Nanobody variants against bacterial dihydrofolate reductase

This site on bacterial dihydrofolate reductase poses a mixed chemical problem. Hydrophobic side chains from helices and loops lie among lysines, arginines and a glycine-rich loop, so a binder has to cover greasy surface without stranding the polar groups beside it. All structures and binding outcomes here are computational estimates, and none has been measured.

Target sequence: MPFAPASQTVTIIAALSENRVIGRGGGLPWHLPADLKRFKKLTLGHPVIMGRRTFDSIKRPLPDRTNIVVTRDASFTAEGVVVAHGLDEALAQAGDGLVFVAGGAEIYGLALSRADRLELTVVHARVDGDVRFPAFDPRDWQCTADERHEVDERHAYAFSFRTYARCAVGATA

Starting nanobody: QLQLVESGGGLVQAGGSMRLSCAASRNIINFWTGWHRQAPGKQRELVAKINGGNSQFADSVKGRFTISRDNTKNTVYLQMNSLKVEDTAVYYCAADQIFFGDEYWGQGTQVTVSS

Predicted starting complex, target first:
Amino acid sequence: MPFAPASQTVTIIAALSENRVIGRGGGLPWHLPADLKRFKKLTLGHPVIMGRRTFDSIKRPLPDRTNIVVTRDASFTAEGVVVAHGLDEALAQAGDGLVFVAGGAEIYGLALSRADRLELTVVHARVDGDVRFPAFDPRDWQCTADERHEVDERHAYAFSFRTYARCAVGATA
Amino acid sequence: QLQLVESGGGLVQAGGSMRLSCAASRNIINFWTGWHRQAPGKQRELVAKINGGNSQFADSVKGRFTISRDNTKNTVYLQMNSLKVEDTAVYYCAADQIFFGDEYWGQGTQVTVSS
């Protein structure tokens, strides 16, 4: 029998504005409680790959998930964390199944060419910011789910949860 | 775990000022923190919230309330000026942890504005 292919699904999970802002002034330009809960719900029980700066901002590993931290610092260790020195190593450490990539911007940039799926929260606003999600070609991606949420007393911006799958070879998006 | 303890509430005359404090049991840098209020017979509503250099206010308090955070003291402040009778409510401190999806609430402090 020829080789069975390895089964790993690489999913980028991110929240971004219409102009691709993901950060401002050391924080988020928005507070979307529904998105914070969705992040937990989607990632729970699955490996999460993040950059060193993102890990430093959360101070401790996310519970009930394998935390894989990408860094070039050979001396970095942290309790409850799997350390990787590049995206290839991080993906190998994650193993088969569903794997999430949770940023920051540098890690999103490295992961974009490898991702099978995007779980994007699109904030329906153009905002000022100093950190951006990498540009990507929308023709490479098929939107398979789109759930719009309007402004309410807890959410100052309208936003959409959008799931994208990478288009198959030879398919038109 | 994060514990939040509000202080500074009480009775104040209309047109007056009051400052609320919320002491957090640990570092709150990776949180959206802020204040909600619930008046008798009404649903809980956002007042103000802050993370880093970013803040948001309910329309009803814009220009009258300000919010600040001292990360070295793990404390969130709500400065309330030009108070109105309709600002009477229980004020709750809330914190929503980025990436973790965990939300924490204080027990509330009563603010009563008399005419």

Residues are numbered sequentially along each chain, not by an antibody scheme. Each round edits the working design, the best so far, and is compared with it.

Round 1 makes G52Y in CDR2, where the glycine only grazes target G25. The variant ranks lower and is set aside. It has no reliable predicted pose, perhaps because a rigid ring is hard to fit against the glycine-rich loop.

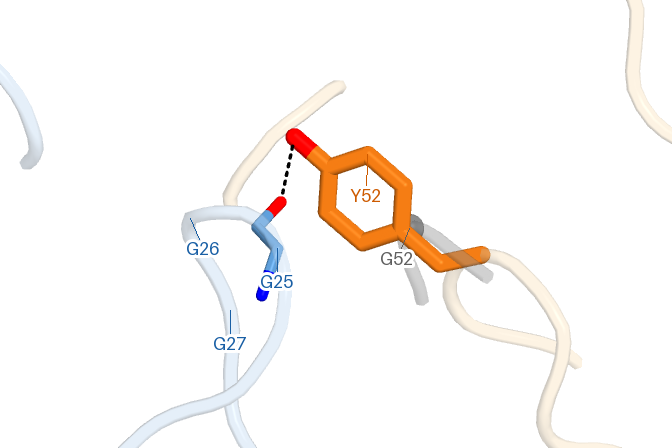
G52Y beside target G25, G26 and G27, with the old side chain gray, the new one orange and target residues blue. These views use one predicted model apiece and draw its polar contacts as dashes; some don't hold up in repeat predictions, and the text doesn't count them.

Round 2 makes N30S in CDR1, where the asparagine rests against target S57 and I58. Predicted binding is much stronger, and the edit is kept. The serine still meets I58 and adds a hydrogen bond to the S57 backbone, while binder K49 loses its bond to the backbone of target R154. The shorter polar side chain probably fits more easily against this helix.

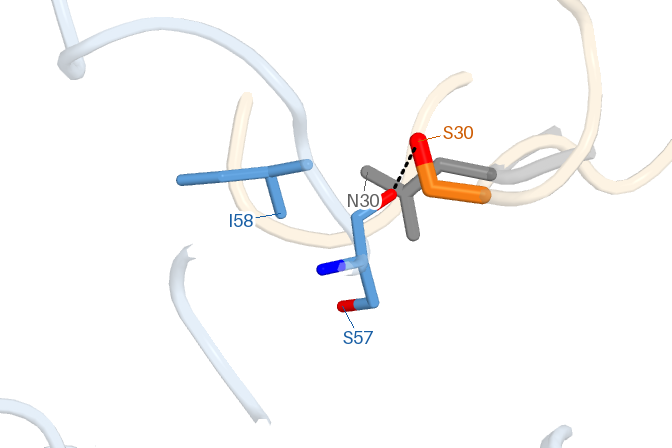
N30S with target S57 and I58.

Round 3 tries F99L in CDR3. The phenylalanine sits against target F39, T54 and I58. The variant ranks far lower and is dropped. It cannot be placed with confidence, which suggests that hydrophobicity alone is insufficient here: a short, branched leucine may lack the reach or shape to fill the pocket.

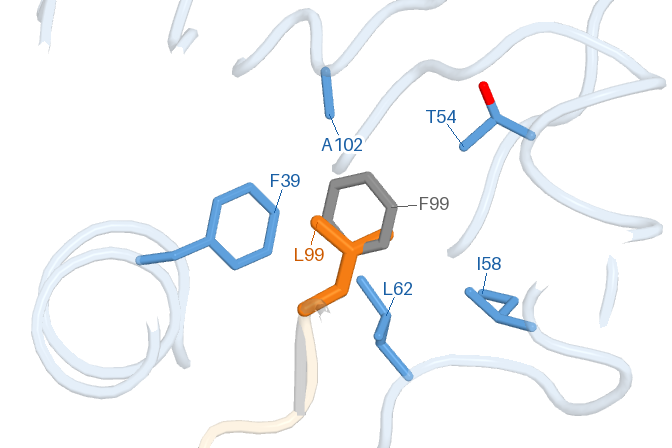
F99L among target F39, T54, I58 and L62.

Round 4 makes D96K in CDR3, replacing an aspartate that hydrogen-bonds to target H31 and lies against H31 and L36. The edit is predicted to be very harmful and is discarded. No dependable pose emerges. Lysine is longer, oppositely charged and unable to accept a hydrogen bond, so it likely spoils the pairing with the histidine.

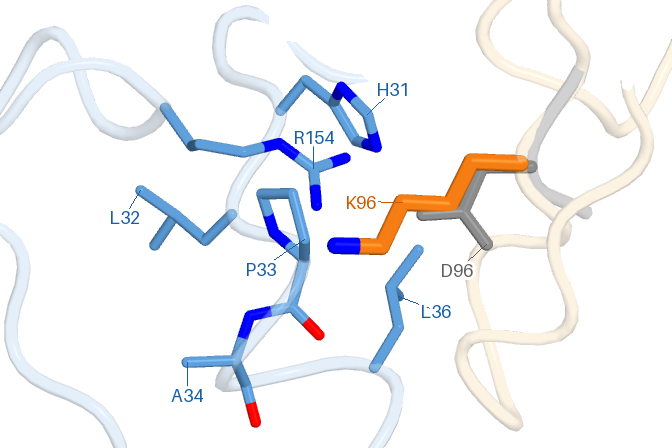
D96K laid onto the earlier design's pose, near target H31, L36 and R154.

Round 5 combines S30W, D96S and F99Y. Binder S30 contacts target S57 and I58, binder D96 bonds to target H31, and binder F99 meets target F39, T54 and I58. Predicted binding is much weaker, so none is kept. The pose is uncertain. Added bulk at 30, lost charge at 96 or a buried hydroxyl at 99 could each contribute.

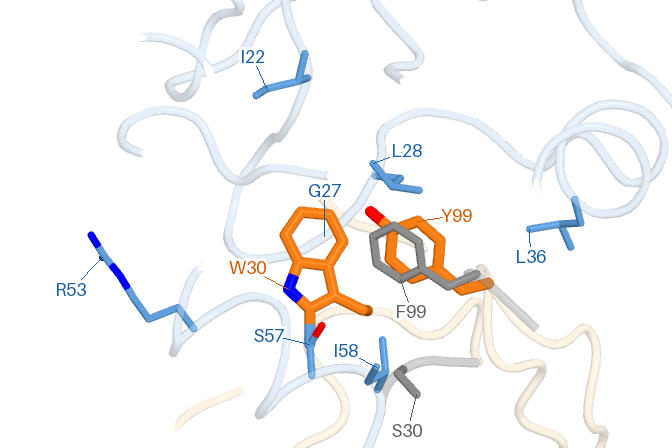
F99Y and S30W with target residues including L28, L36, S57 and I58.

Round 6 tests G101D in CDR3, where the glycine lightly brushes target L36 and K37. It ranks far lower, and glycine stays. The aspartate lies against target K37 and K40 and forms a salt bridge with K37. Binder Q97 gains a hydrogen bond to target R60, but binder D102 loses its salt bridge to K40. The edit seems to trade one ion pair for another, possibly at the cost of a loop shape that glycine allows.

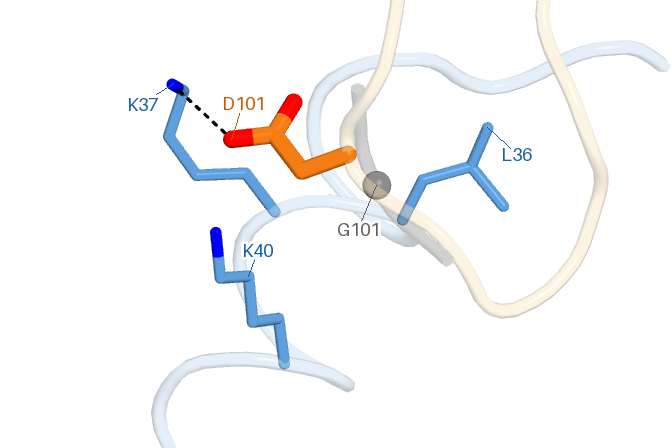
G101D next to target L36, K37 and K40.

Round 7 makes Q97Y in CDR3, at a glutamine with only marginal contact to target L36 and I58. The edit is predicted to be strongly harmful and is left behind. There is no trustworthy pose, and the glutamine's sparse contacts do not explain so large a loss.

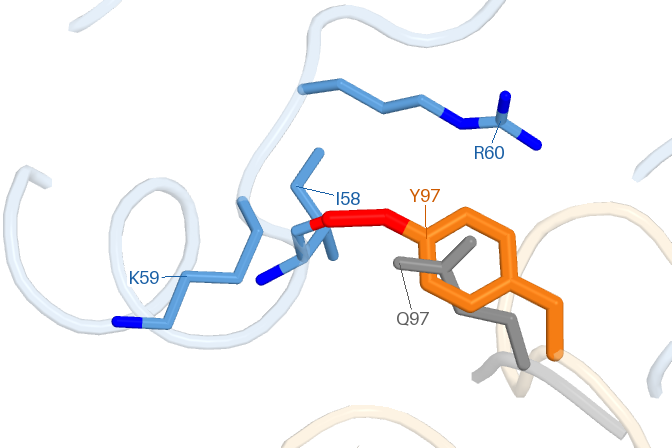
Q97Y near target I58, K59 and R60.

Round 8 makes F99M, again replacing the ring that meets target F39, T54 and I58. The variant ranks higher, and F99M joins N30S in the working design. Methionine keeps F39 and T54 and reaches target L62 in place of I58. Its unbranched, flexible chain may follow the pocket better than phenylalanine does, while extending farther than leucine.

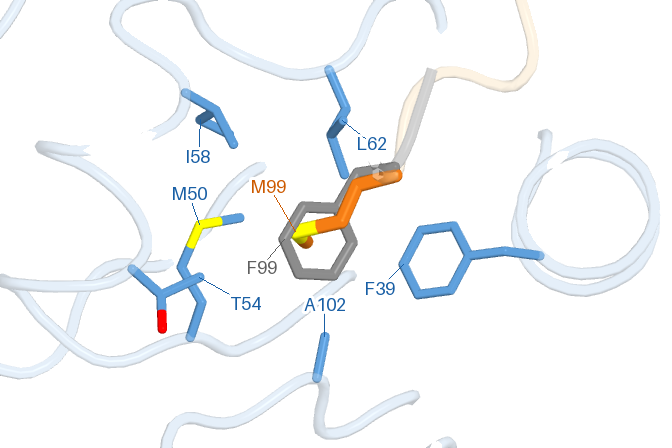
F99M among target F39, T54, I58 and L62.

Round 9 brings D96G, F100G and E103N into CDR3. Binder D96 bonds to target H31, binder F100 covers target I58 and R60 through P63, and binder E103 forms a salt bridge with target R154. Predicted binding is far weaker, and the set is dropped. The complex has no well-defined pose. Removing a hydrogen bond, an aromatic surface and an ion pair together plausibly strips away too much, though their shares cannot be separated.

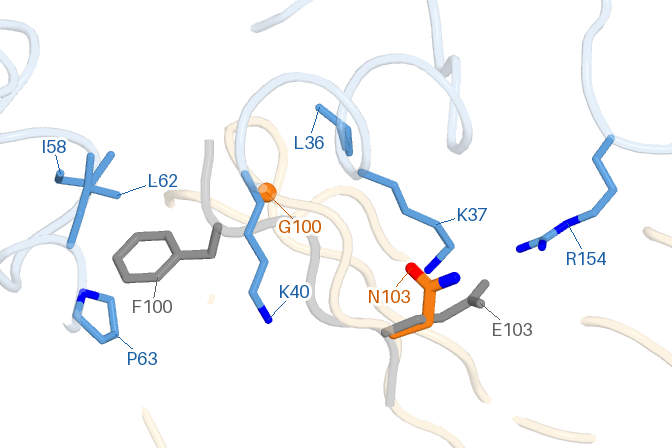
F100G and E103N laid onto the earlier design's pose, with target K37, I58, L62, P63 and R154.

Round 10 joins N27R and I29Q in CDR1 with G101D. Binder N27 leans on target K59, binder I29 skims target S57 and K59, and binder G101 skims target L36, K37 and K40. The combination ranks lower and is not kept. In a shifted pose, D101 pairs with K40, while R27 and Q29 find no lasting contact. Binder L46, K49 and Q56 gain contacts with target E153, R154 and W30, respectively, and binder R26 leaves the like charge of target R60. However, binder S30 loses target I58, and binder W32 loses its hydrogen bond to the target W30 backbone. This mixed exchange singles out no cause.

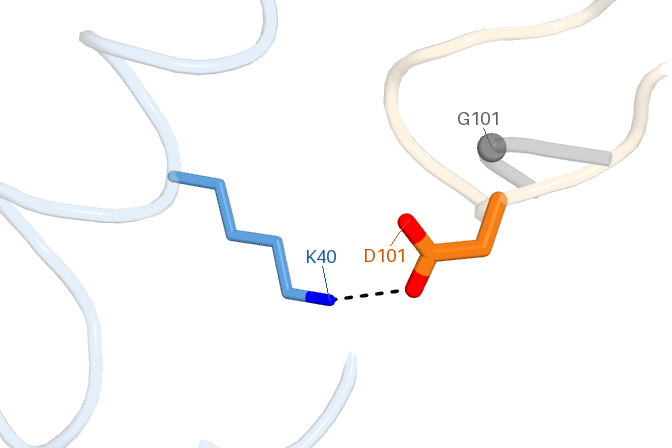
G101D and target K40, with the old binder laid onto the new pose.

Round 11 makes N51S in CDR2, where the asparagine hydrogen-bonds to the backbone of target L28. The variant ranks much lower, so asparagine remains. No reliable placement is found. Serine may be too short to make the same bond or to support the loop's shape.

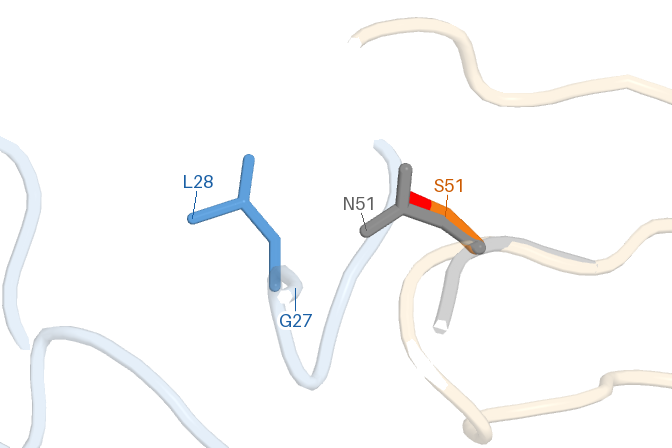
N51S laid onto the earlier design's pose, beside target G27 and L28.

Round 12 tries F100W, enlarging the ring that lies across target I58 and R60 through P63. The edit is predicted to be very harmful and is discarded. The pose is unresolved, but a reasonable inference is that this surface accommodates a phenyl ring and has little room for an indole.

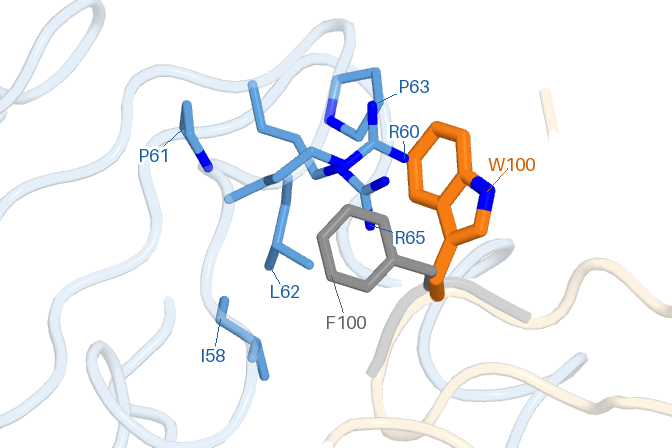
F100W with target I58, R60, P61, L62 and P63.

Round 13 combines I29F, S30D and F100S. Binder I29 grazes target S57 and K59, binder S30 rests on target I58, and binder F100 covers I58 and the neighboring target loop. Predicted binding is much weaker, leaving the working design unchanged. The variant cannot be positioned confidently. Loss of the ring is a plausible cause, although the CDR1 edits may also matter.

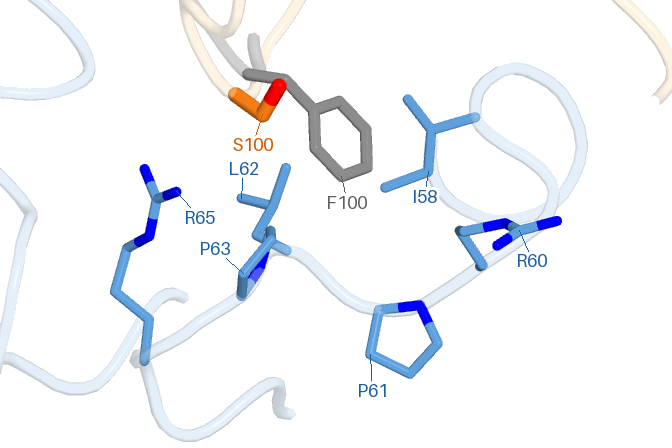
F100S with target I58, R60, P61, L62 and P63.

Round 14 makes I29D in CDR1 with G52K and Q56V in CDR2. The old residues make only glancing contacts: I29 with target S57 and K59, G52 with target G25, and Q56 with target A156. The variant ranks far higher, and all three edits are carried forward.

The pose shifts. Binder K52 lies along target G27 and hydrogen-bonds to the target S57 backbone, binder V56 meets target W30, and binder D29 has no persistent partner. In the framework, E45 contacts target E153, while L46 makes a backbone-to-backbone hydrogen bond with E153 and rests on target R154. As in round 10, binder R26 moves away from target R60, binder S30 leaves target I58, and binder W32 loses its bond to the target W30 backbone. That round ranks lower, so these shared changes are unlikely to explain the gain alone. A slender lysine may fit where tyrosine does not, and valine may suit the tryptophan surface, but no edit is isolated.

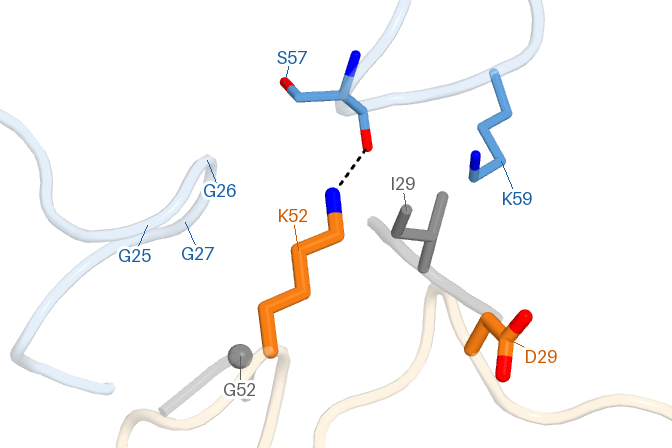
G52K and I29D with target G25, G26, G27, S57 and K59.

Round 15 combines N54F, D96N and F100W. In CDR2, N54 hydrogen-bonds to the target R24 side chain and the R24 and L28 backbones, and touches target L28 and P29. Binder D96 bonds to target H31, and binder F100 meets target I58, R60, L62 and P63. The set ranks far lower and is dropped. No credible pose results. Phenylalanine cannot reproduce the asparagine's side-chain hydrogen bonds, but F100W is already predicted to be very harmful alone, so the cost of the other edits is unknown.

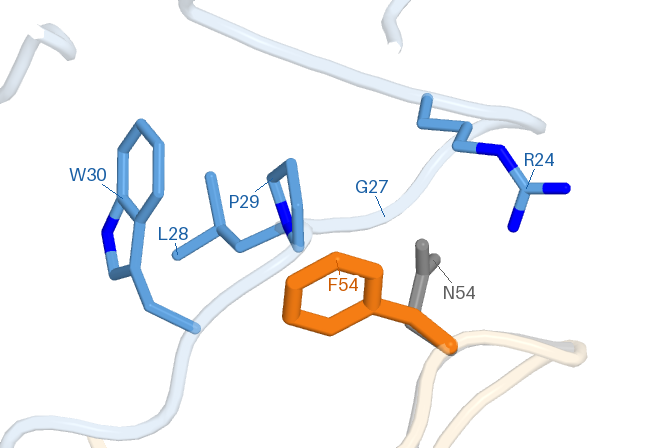
N54F laid onto the earlier design's pose, near target R24, L28 and P29.

The best design overall comes from round 14 and carries I29D, N30S, G52K, Q56V and F99M. It ranks far higher than the start, with a confidently predicted interface.

Final nanobody: QLQLVESGGGLVQAGGSMRLSCAASRNIDSFWTGWHRQAPGKQRELVAKINKGNSVFADSVKGRFTISRDNTKNTVYLQMNSLKVEDTAVYYCAADQIMFGDEYWGQGTQVTVSS

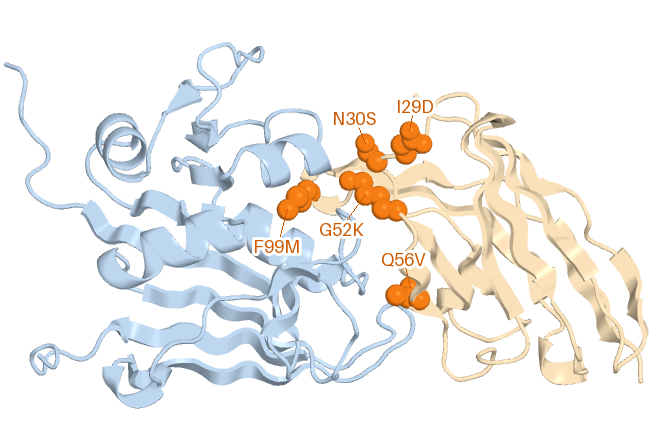
The whole final complex, with the target pale blue, the binder pale orange and side chains that differ from the start as orange spheres.

The predictions favor a closely fitted hydrophobic center in CDR3: I98 against target P33, L36 and K37, a flexible methionine at 99 against target F39 and L62, and phenylalanine at 100 over target I58, R60, L62 and P63. Acidic binder residues flank it, with D96, D102 and E103 pairing with target H31, R60 and R154, respectively.

In CDR2 they favor polar side chains able to reach target backbone, retaining asparagine at 51 and 54, with K52 and the small hydrophobic V56 supported as a set alongside CDR1's D29. Binder W32 covers target W30 and H31, and framework E45 and L46 extend the interface to target E153 and R154. A small serine is preferred to asparagine at binder position 30, although its contacts fade in the final pose.

The predictions argue against leucine at 99, tryptophan at 100, lysine at 96, serine at 51 and tyrosine at 52 or 97. They also favor keeping glycine at 101, where an aspartate ranks lower even though it finds a lysine to pair with.